User: The target is a DUF7344 domain-containing protein from Halobacteria, possibly just one domain of it: MESDEHVSVDDIFEGLSHNRRRLALQYFKQYENPIELDDLAERIARWEQTPTAVPAEVEVEAVRTALHRTHLPKLDELGFIEYQSEREAILTNNARITAAMENAIIVVGFLYDEPAGDDD

My starting design is an 89-residue minibinder: PTAKEIIEKFIKIAKGGDIKKVLEFVNKNSDDLFKALLDLIDSTKDEMLKWLGKQNLILLMLAPFDPIPEEDFKDLLKDIIFVYKKLKN

This is the structural model for those sequences.
Amino acid sequence: MESDEHVSVDDIFEGLSHNRRRLALQYFKQYENPIELDDLAERIARWEQTPTAVPAEVEVEAVRTALHRTHLPKLDELGFIEYQSEREAILTNNARITAAMENAIIVVGFLYDEPAGDDD
Amino acid sequence: PTAKEIIEKFIKIAKGGDIKKVLEFVNKNSDDLFKALLDLIDSTKDEMLKWLGKQNLILLMLAPFDPIPEEDFKDLLKDIIFVYKKLKN
Repeated sequence: MESDEHVSVDDIFEGLSHNRRRLALQYFKQYENPIELDDLAERIARWEQTPTAVPAEVEVEAVRTALHRTHLPKLDELGFIEYQSEREAILTNNARITAAMENAIIVVGFLYDEPAGDDD
Repeated sequence: PTAKEIIEKFIKIAKGGDIKKVLEFVNKNSDDLFKALLDLIDSTKDEMLKWLGKQNLILLMLAPFDPIPEEDFKDLLKDIIFVYKKLKN
């Protein structure tokens, strides 16, 4: 039924629930559009290593494959990015990602806040 | 209790590594803990640290409703403690 675009709290939680997706979102915060799949994969592979290790090409390719097949399509479906899979390019909407995070925080606050009158 | 007191109690429990105690504390103190952590996170000028703190906060506060694997939760707690130490400075 739904084909679009409203980012729910469940969607935000799902987006954040995998480390590689969290690392991707951190990358998007720091780097400008368009983002190339290969650049993202190398940076995530590096972040997954110890600080002094250079990731082996096989490790970079494993991250690249997981991003291409799974994580970028997931982030695209959740509305955080537009993944142009044939171009292997990512267009991020950082304002939308930031707004989704702020909305999630508000909803989480509502879940724990009790309905009450003003108690100033 | 003050915001500082709530956070310090949470961090002490989180360092203990007992996931059940952590989740019980979150459930029992949820409103106070959420507000205290959010205020602490929002107080920093470090945009990356603020971003990481908010990710951690969302995951922490939703964990009682939608449990994640224990290994992932332990990693979350390590990340929270790390961010707290940076924010405390």

Where does it sit?

Reply: On a mostly helical site, where the target's nonpolar Phe13, Leu16, Met101, Ile105 and Val108 are accompanied by polar residues such as Arg22, Gln26 and Asp113. The binder meets it mainly through helices 2 and 3. All structures and outcomes here are computed predictions, not laboratory measurements.

User: Binder Pro64, in helix 3, grazes target Tyr112. Is P64A better, worse or the same?

Reply: Worse, by prediction, so the start stays. The variant has no reliable placement, and that faint contact doesn't explain why.

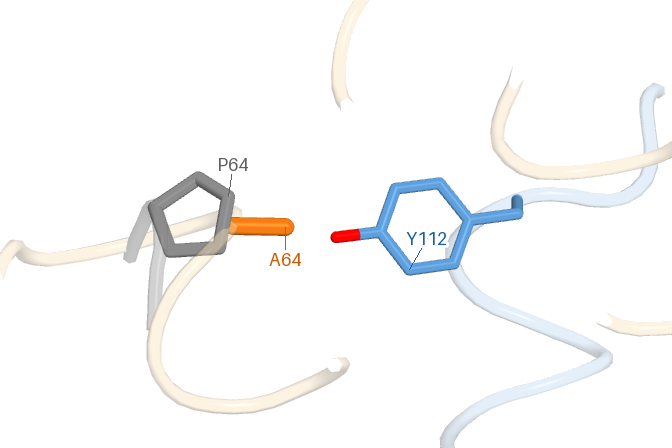
P64A overlaid on the earlier pose near target Tyr112, with the old side chain gray, the new one orange and target residues blue. In every panel, a dashed line is a polar contact in that particular model; the text counts only contacts that most of the models share.

User: Binder Ile58, in helix 3, nestles among target Leu16, Met101, Ala104 and Ile105. Does I58S improve or spoil binding?

Reply: It is predicted to spoil it. No convincing complex forms, probably because small, polar serine cannot fill this greasy pocket.

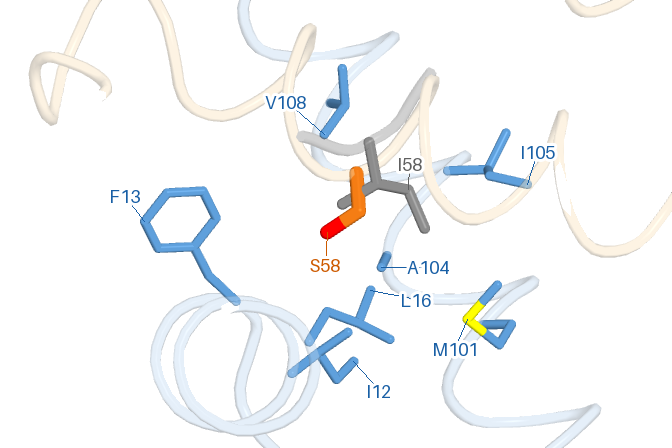
I58S overlaid on the earlier pose among target Leu16, Met101, Ala104 and Ile105.

User: Binder Trp51, in helix 3, touches target Lys29, Ile97 and Met101. What does W51F do?

Reply: It strengthens predicted binding and is carried forward. Phenylalanine keeps those partners and adds target Leu25, while binder Leu57 reaches target Ile105. The smaller ring may let the helix settle closer.

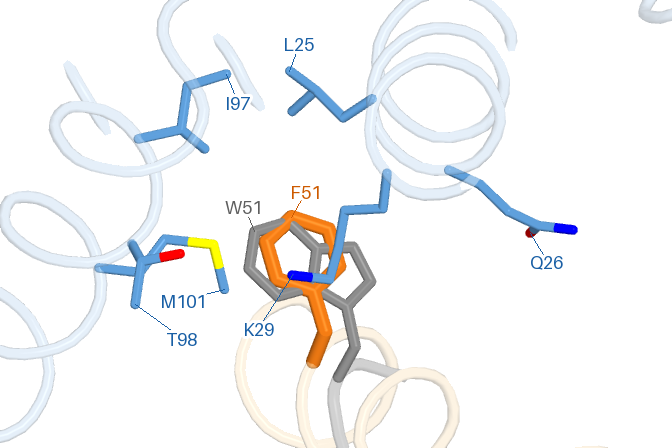
W51F among target Leu25, Lys29, Ile97 and Met101.

User: With Leu57 of helix 3 now against target Ile105, can I order L57Q without losing binding?

Reply: No, predicted binding drops sharply against the best design so far. The placement becomes uncertain, suggesting that a polar amide suits this nonpolar contact poorly.

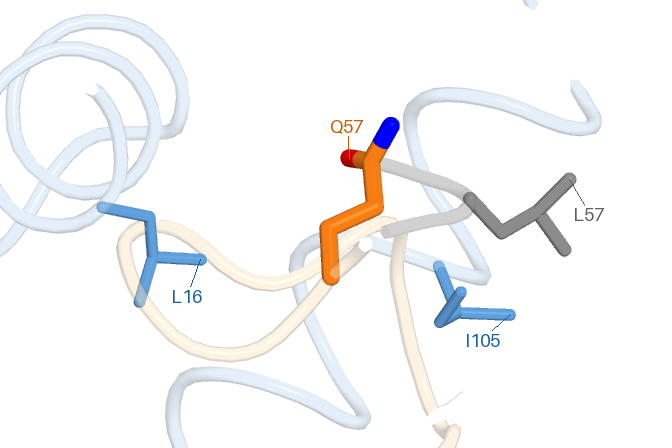
L57Q overlaid on the earlier pose near target Leu16 and Ile105.

User: Binder Ser30, in helix 2, rests on target Tyr112. Is S30A likely to hurt?

Reply: No, the modelled interaction stays about the same, and the edit is not kept. Alanine also touches that tyrosine, so the serine hydroxyl seems dispensable.

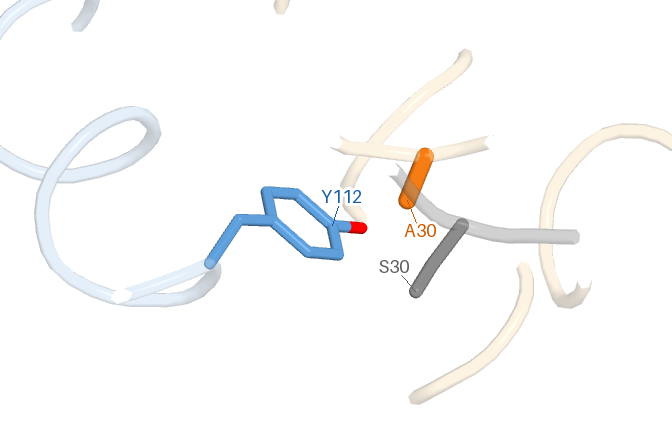
S30A beside target Tyr112.

User: Back at binder Ile58, in its nonpolar pocket, is I58L likely to strengthen binding?

Reply: No, it is predicted to weaken it greatly, leaving no trustworthy pose. Leucine has the same size but branches differently, so the pocket apparently selects for shape too.

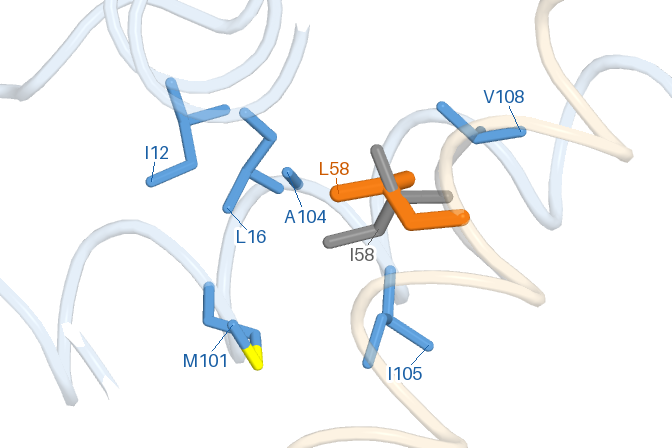
I58L among target Leu16, Met101, Ala104 and Ile105.

User: Binder Leu38, in helix 2, leans on target Ile105. How does L38A compare with the best design so far?

Reply: Far worse in the predictions. The binder finds no clear position, perhaps because alanine is too short to cover that isoleucine.

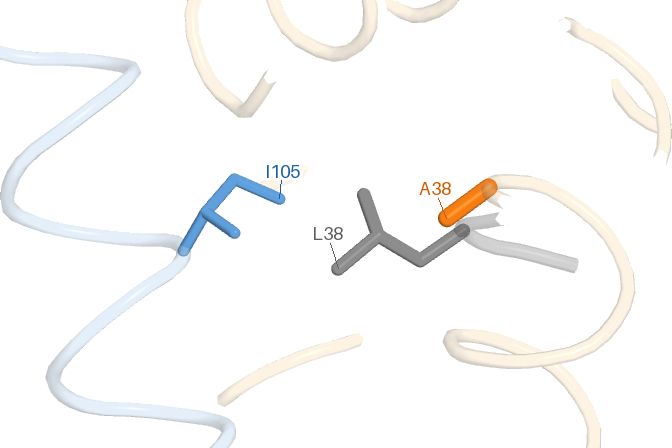
L38A overlaid on the earlier pose beside target Ile105.

User: Binder Leu62, in helix 3, contacts target Phe13 and Val108. Does L62P help or spoil binding?

Reply: It badly spoils predicted binding. No dependable complex emerges. Proline lacks the backbone NH for a helical hydrogen bond, so it probably distorts the helix while removing nonpolar bulk.

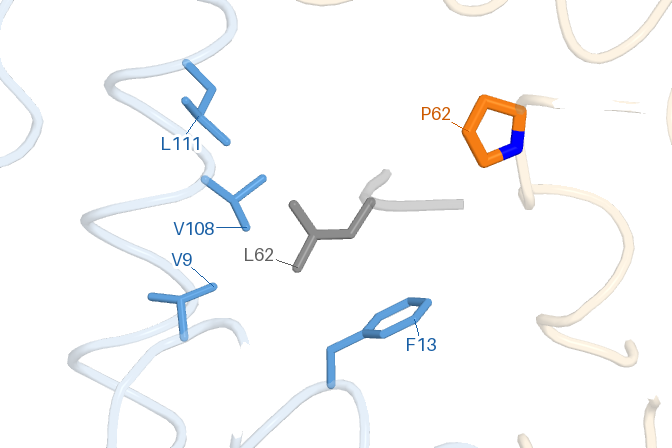
L62P overlaid on the earlier pose near target Phe13 and Val108.

User: In binder helix 3, Glu47 brushes target Lys29, while Lys54 forms a salt bridge with target Glu102 and touches target Ile105. What do E47K and K54L do together?

Reply: They greatly weaken modelled binding, and the pose is unresolved. Losing the salt bridge or bringing two lysines together could be responsible, but the edits cannot be separated.

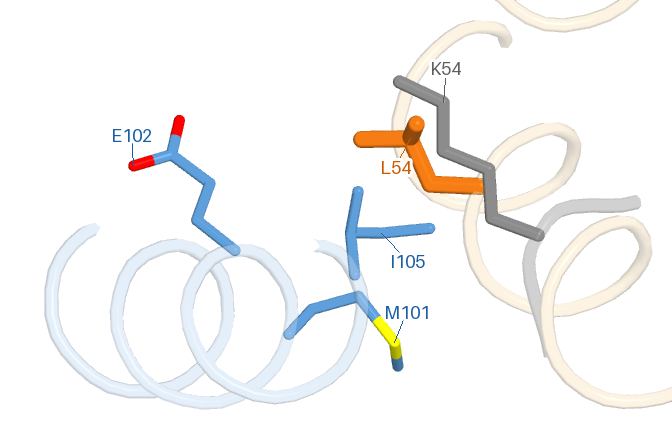
K54L near target Met101, Glu102 and Ile105.

User: Binder Ala63, in helix 3, only skims target Phe13. Can I safely order A63V?

Reply: No, binding is expected to drop. Valine still hardly reaches the ring, while binder Gln55 loses target Leu16 and Met101, and binder Leu57 loses target Ile105. The branched side chain may shift the helix.

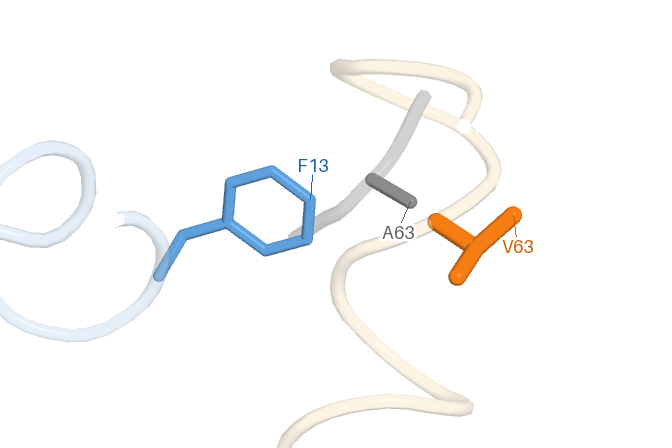
A63V beside target Phe13.

User: Binder Leu52, in helix 3, lies against target Gln26. Would L52R hurt?

Reply: No, it is predicted to help, and it is kept. Arginine retains that contact, binder Phe51 also reaches target Gln26, and binder Gln55 hydrogen-bonds to the backbone of target Arg22. A long side chain with a charged tip may suit this polar patch better.

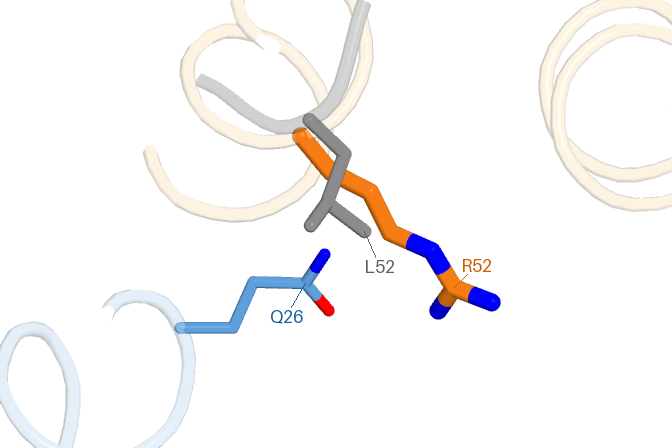
L52R beside target Gln26.

User: Binder Phe34, in helix 2, covers target Ile105, Val108 and Gly109. Is F34Y likely to strengthen binding?

Reply: No, the prediction is about neutral, so phenylalanine stays. Tyrosine trades packing against target Ile105 for a hydrogen bond to its backbone, possibly an even exchange.

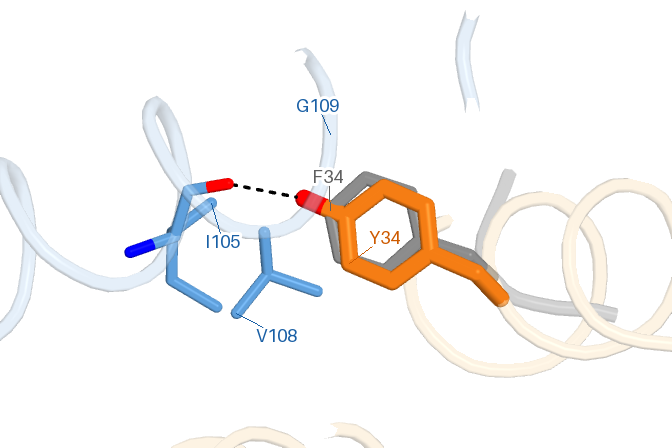
F34Y near target Ile105, Val108 and Gly109.

User: In binder helix 3, Phe51 touches target Leu25, Gln26, Lys29, Ile97 and Met101, and Phe65 meets target Tyr112. Is F51D with F65Y better, worse or the same?

Reply: Far worse, as computed, with no credible docking. Burying aspartate's charge in a largely nonpolar pocket is a plausible cause, though neither edit appears alone.

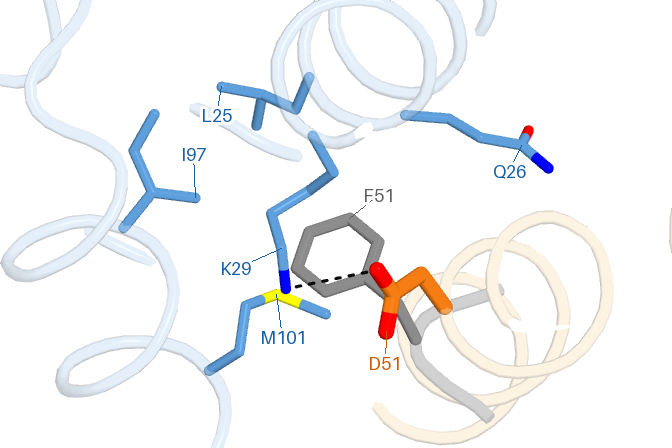
F51D among target Leu25, Lys29, Ile97 and Met101.

User: Binder Leu62 still spans target Phe13 and Val108. Does L62A improve or spoil binding?

Reply: It spoils predicted binding. Alanine loses target Val108, and binder Leu59 and Asp66 lose target Phe13. Since alanine favors helices, leucine's bulk itself seems to matter.

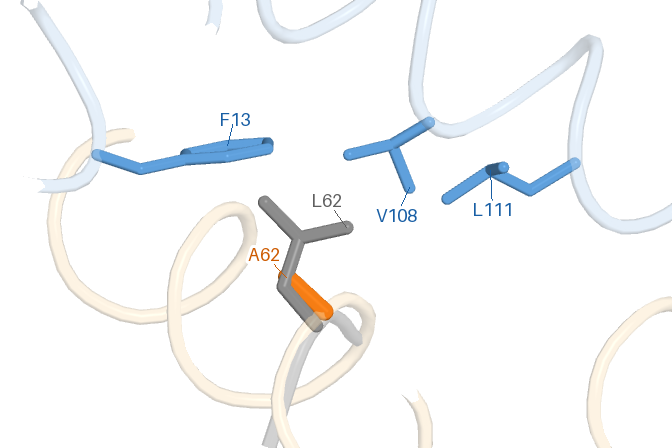
L62A near target Phe13, Val108 and Leu111.

User: Binder Asp31, in helix 2, grazes target Tyr112, and binder Asp66, in a loop, touches target Phe13. What do D31K and D66L do?

Reply: They strengthen predicted binding, and both are carried forward. Lysine forms a salt bridge with target Asp113, while leucine gives target Phe13 a nonpolar neighbor. Either or both could account for the gain.

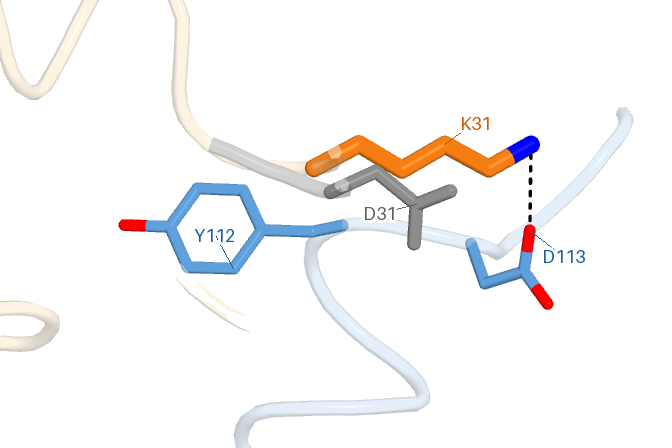
D31K near target Tyr112 and Asp113.

User: Binder Asp72, in helix 4, scarcely reaches target Ser17, His18 and Arg22. Can I order D72N without losing binding?

Reply: Yes, binding is expected to improve, making this the best design so far. Asparagine hydrogen-bonds to the backbone of target Ser17, probably because its amide can donate a bond that aspartate cannot.

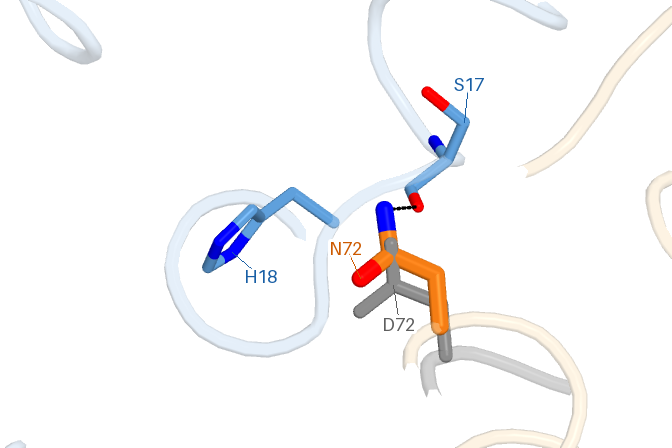
D72N beside target Ser17 and His18.

User: Binder Leu38 still rests on target Ile105. Is L38F likely to hurt?

Reply: Yes, it severely hurts the modelled interaction. The ring keeps that contact, but binder Phe34 loses target Ile105, Val108 and Gly109. Phenylalanine seems to crowd its neighbor, whereas alanine was probably too small.

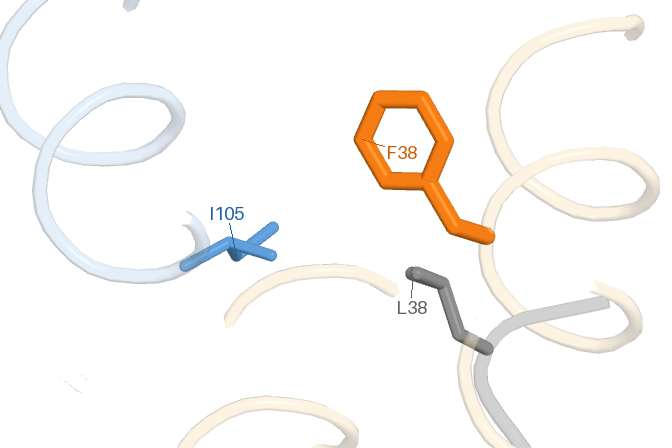
L38F beside target Ile105.

User: Binder Leu59, in helix 3, touches target Phe13, Leu16, Ser17 and Arg22. Is L59V likely to strengthen binding?

Reply: Yes, by prediction, and it is kept. Valine touches only target Leu16, but binder Asn72 gains target His18. A compact side chain may let helix 4 approach, though the contacts don't fully explain the gain.

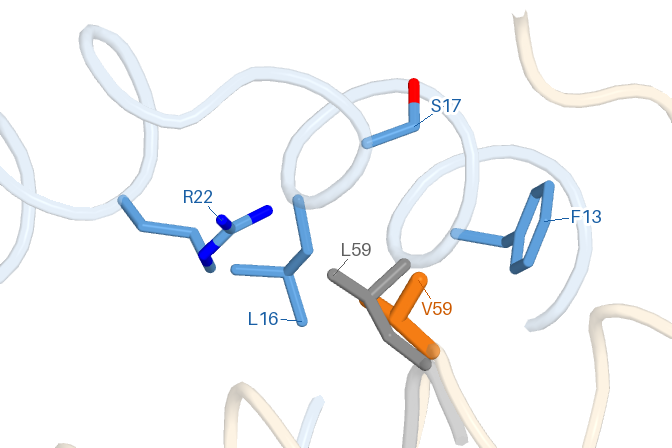
L59V among target Phe13, Leu16, Ser17 and Arg22.

User: Binder Ser30 meets target Tyr112, and binder Val59 meets target Leu16. Is S30L with V59N better, worse or the same?

Reply: Far worse in predicted binding, so neither is kept. Leucine still touches target Tyr112, and asparagine contacts target Phe13 and Leu16, hydrogen-bonding to the former's backbone. Burying an amide may cost more than that bond repays, but leucine's bulk could also contribute.

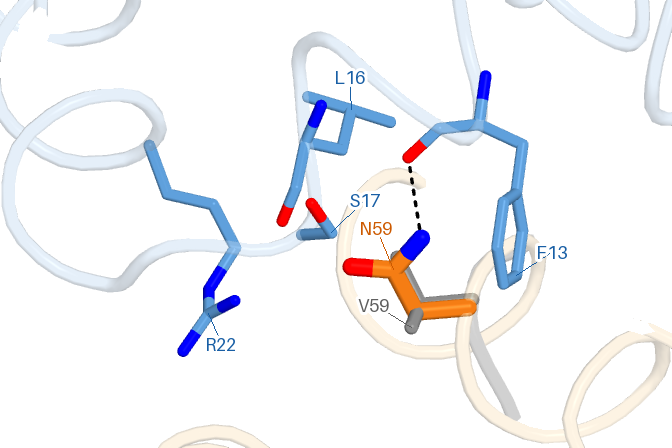
V59N among target Phe13, Leu16, Ser17 and Arg22.

User: Which design is best overall?

Reply: The one with D31K, W51F, L52R, L59V, D66L and D72N, predicted to bind far better than the start: PTAKEIIEKFIKIAKGGDIKKVLEFVNKNSKDLFKALLDLIDSTKDEMLKFRGKQNLIVLMLAPFLPIPEENFKDLLKDIIFVYKKLKN

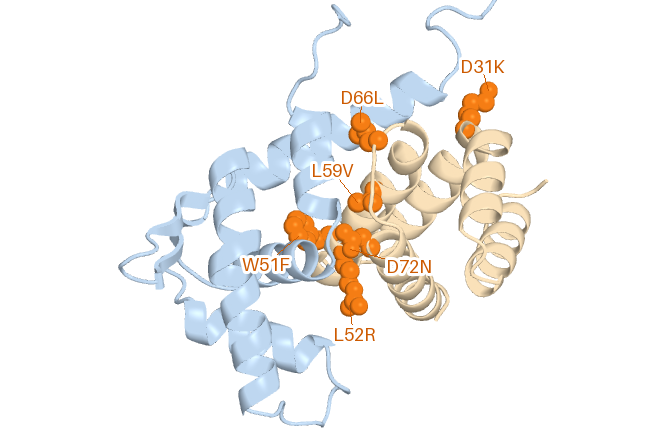
The final complex, with the target pale blue, the binder pale orange and side chains that differ from the start as orange spheres.

User: What does this target want from a binder?

Reply: The predictions favor a closely fitted nonpolar core. Binder Ile58 fills the pocket between target Leu16 and Ile105, while binder Leu38 and an aromatic ring at 34 cover that same isoleucine. Binder Leu62 spans target Phe13 and Val108. Leucine is preferred over glutamine at binder position 57, phenylalanine over tryptophan at 51, and valine over leucine at 59.

Around that core, they favor binder Arg52 beside target Gln26, and amides at binder positions 55 and 72 that bond to the target's backbone. Binder Lys31 and Leu66 are favored as a pair, with the leucine on target Phe13 and the lysine facing the target's acidic loop, where it pairs with Glu114 in the final model.

They disfavor polar residues in the core, proline at binder position 62, shrinking 38 or 62, enlarging 38 or 63, changing the branching at 58, and replacing binder Pro64 with alanine.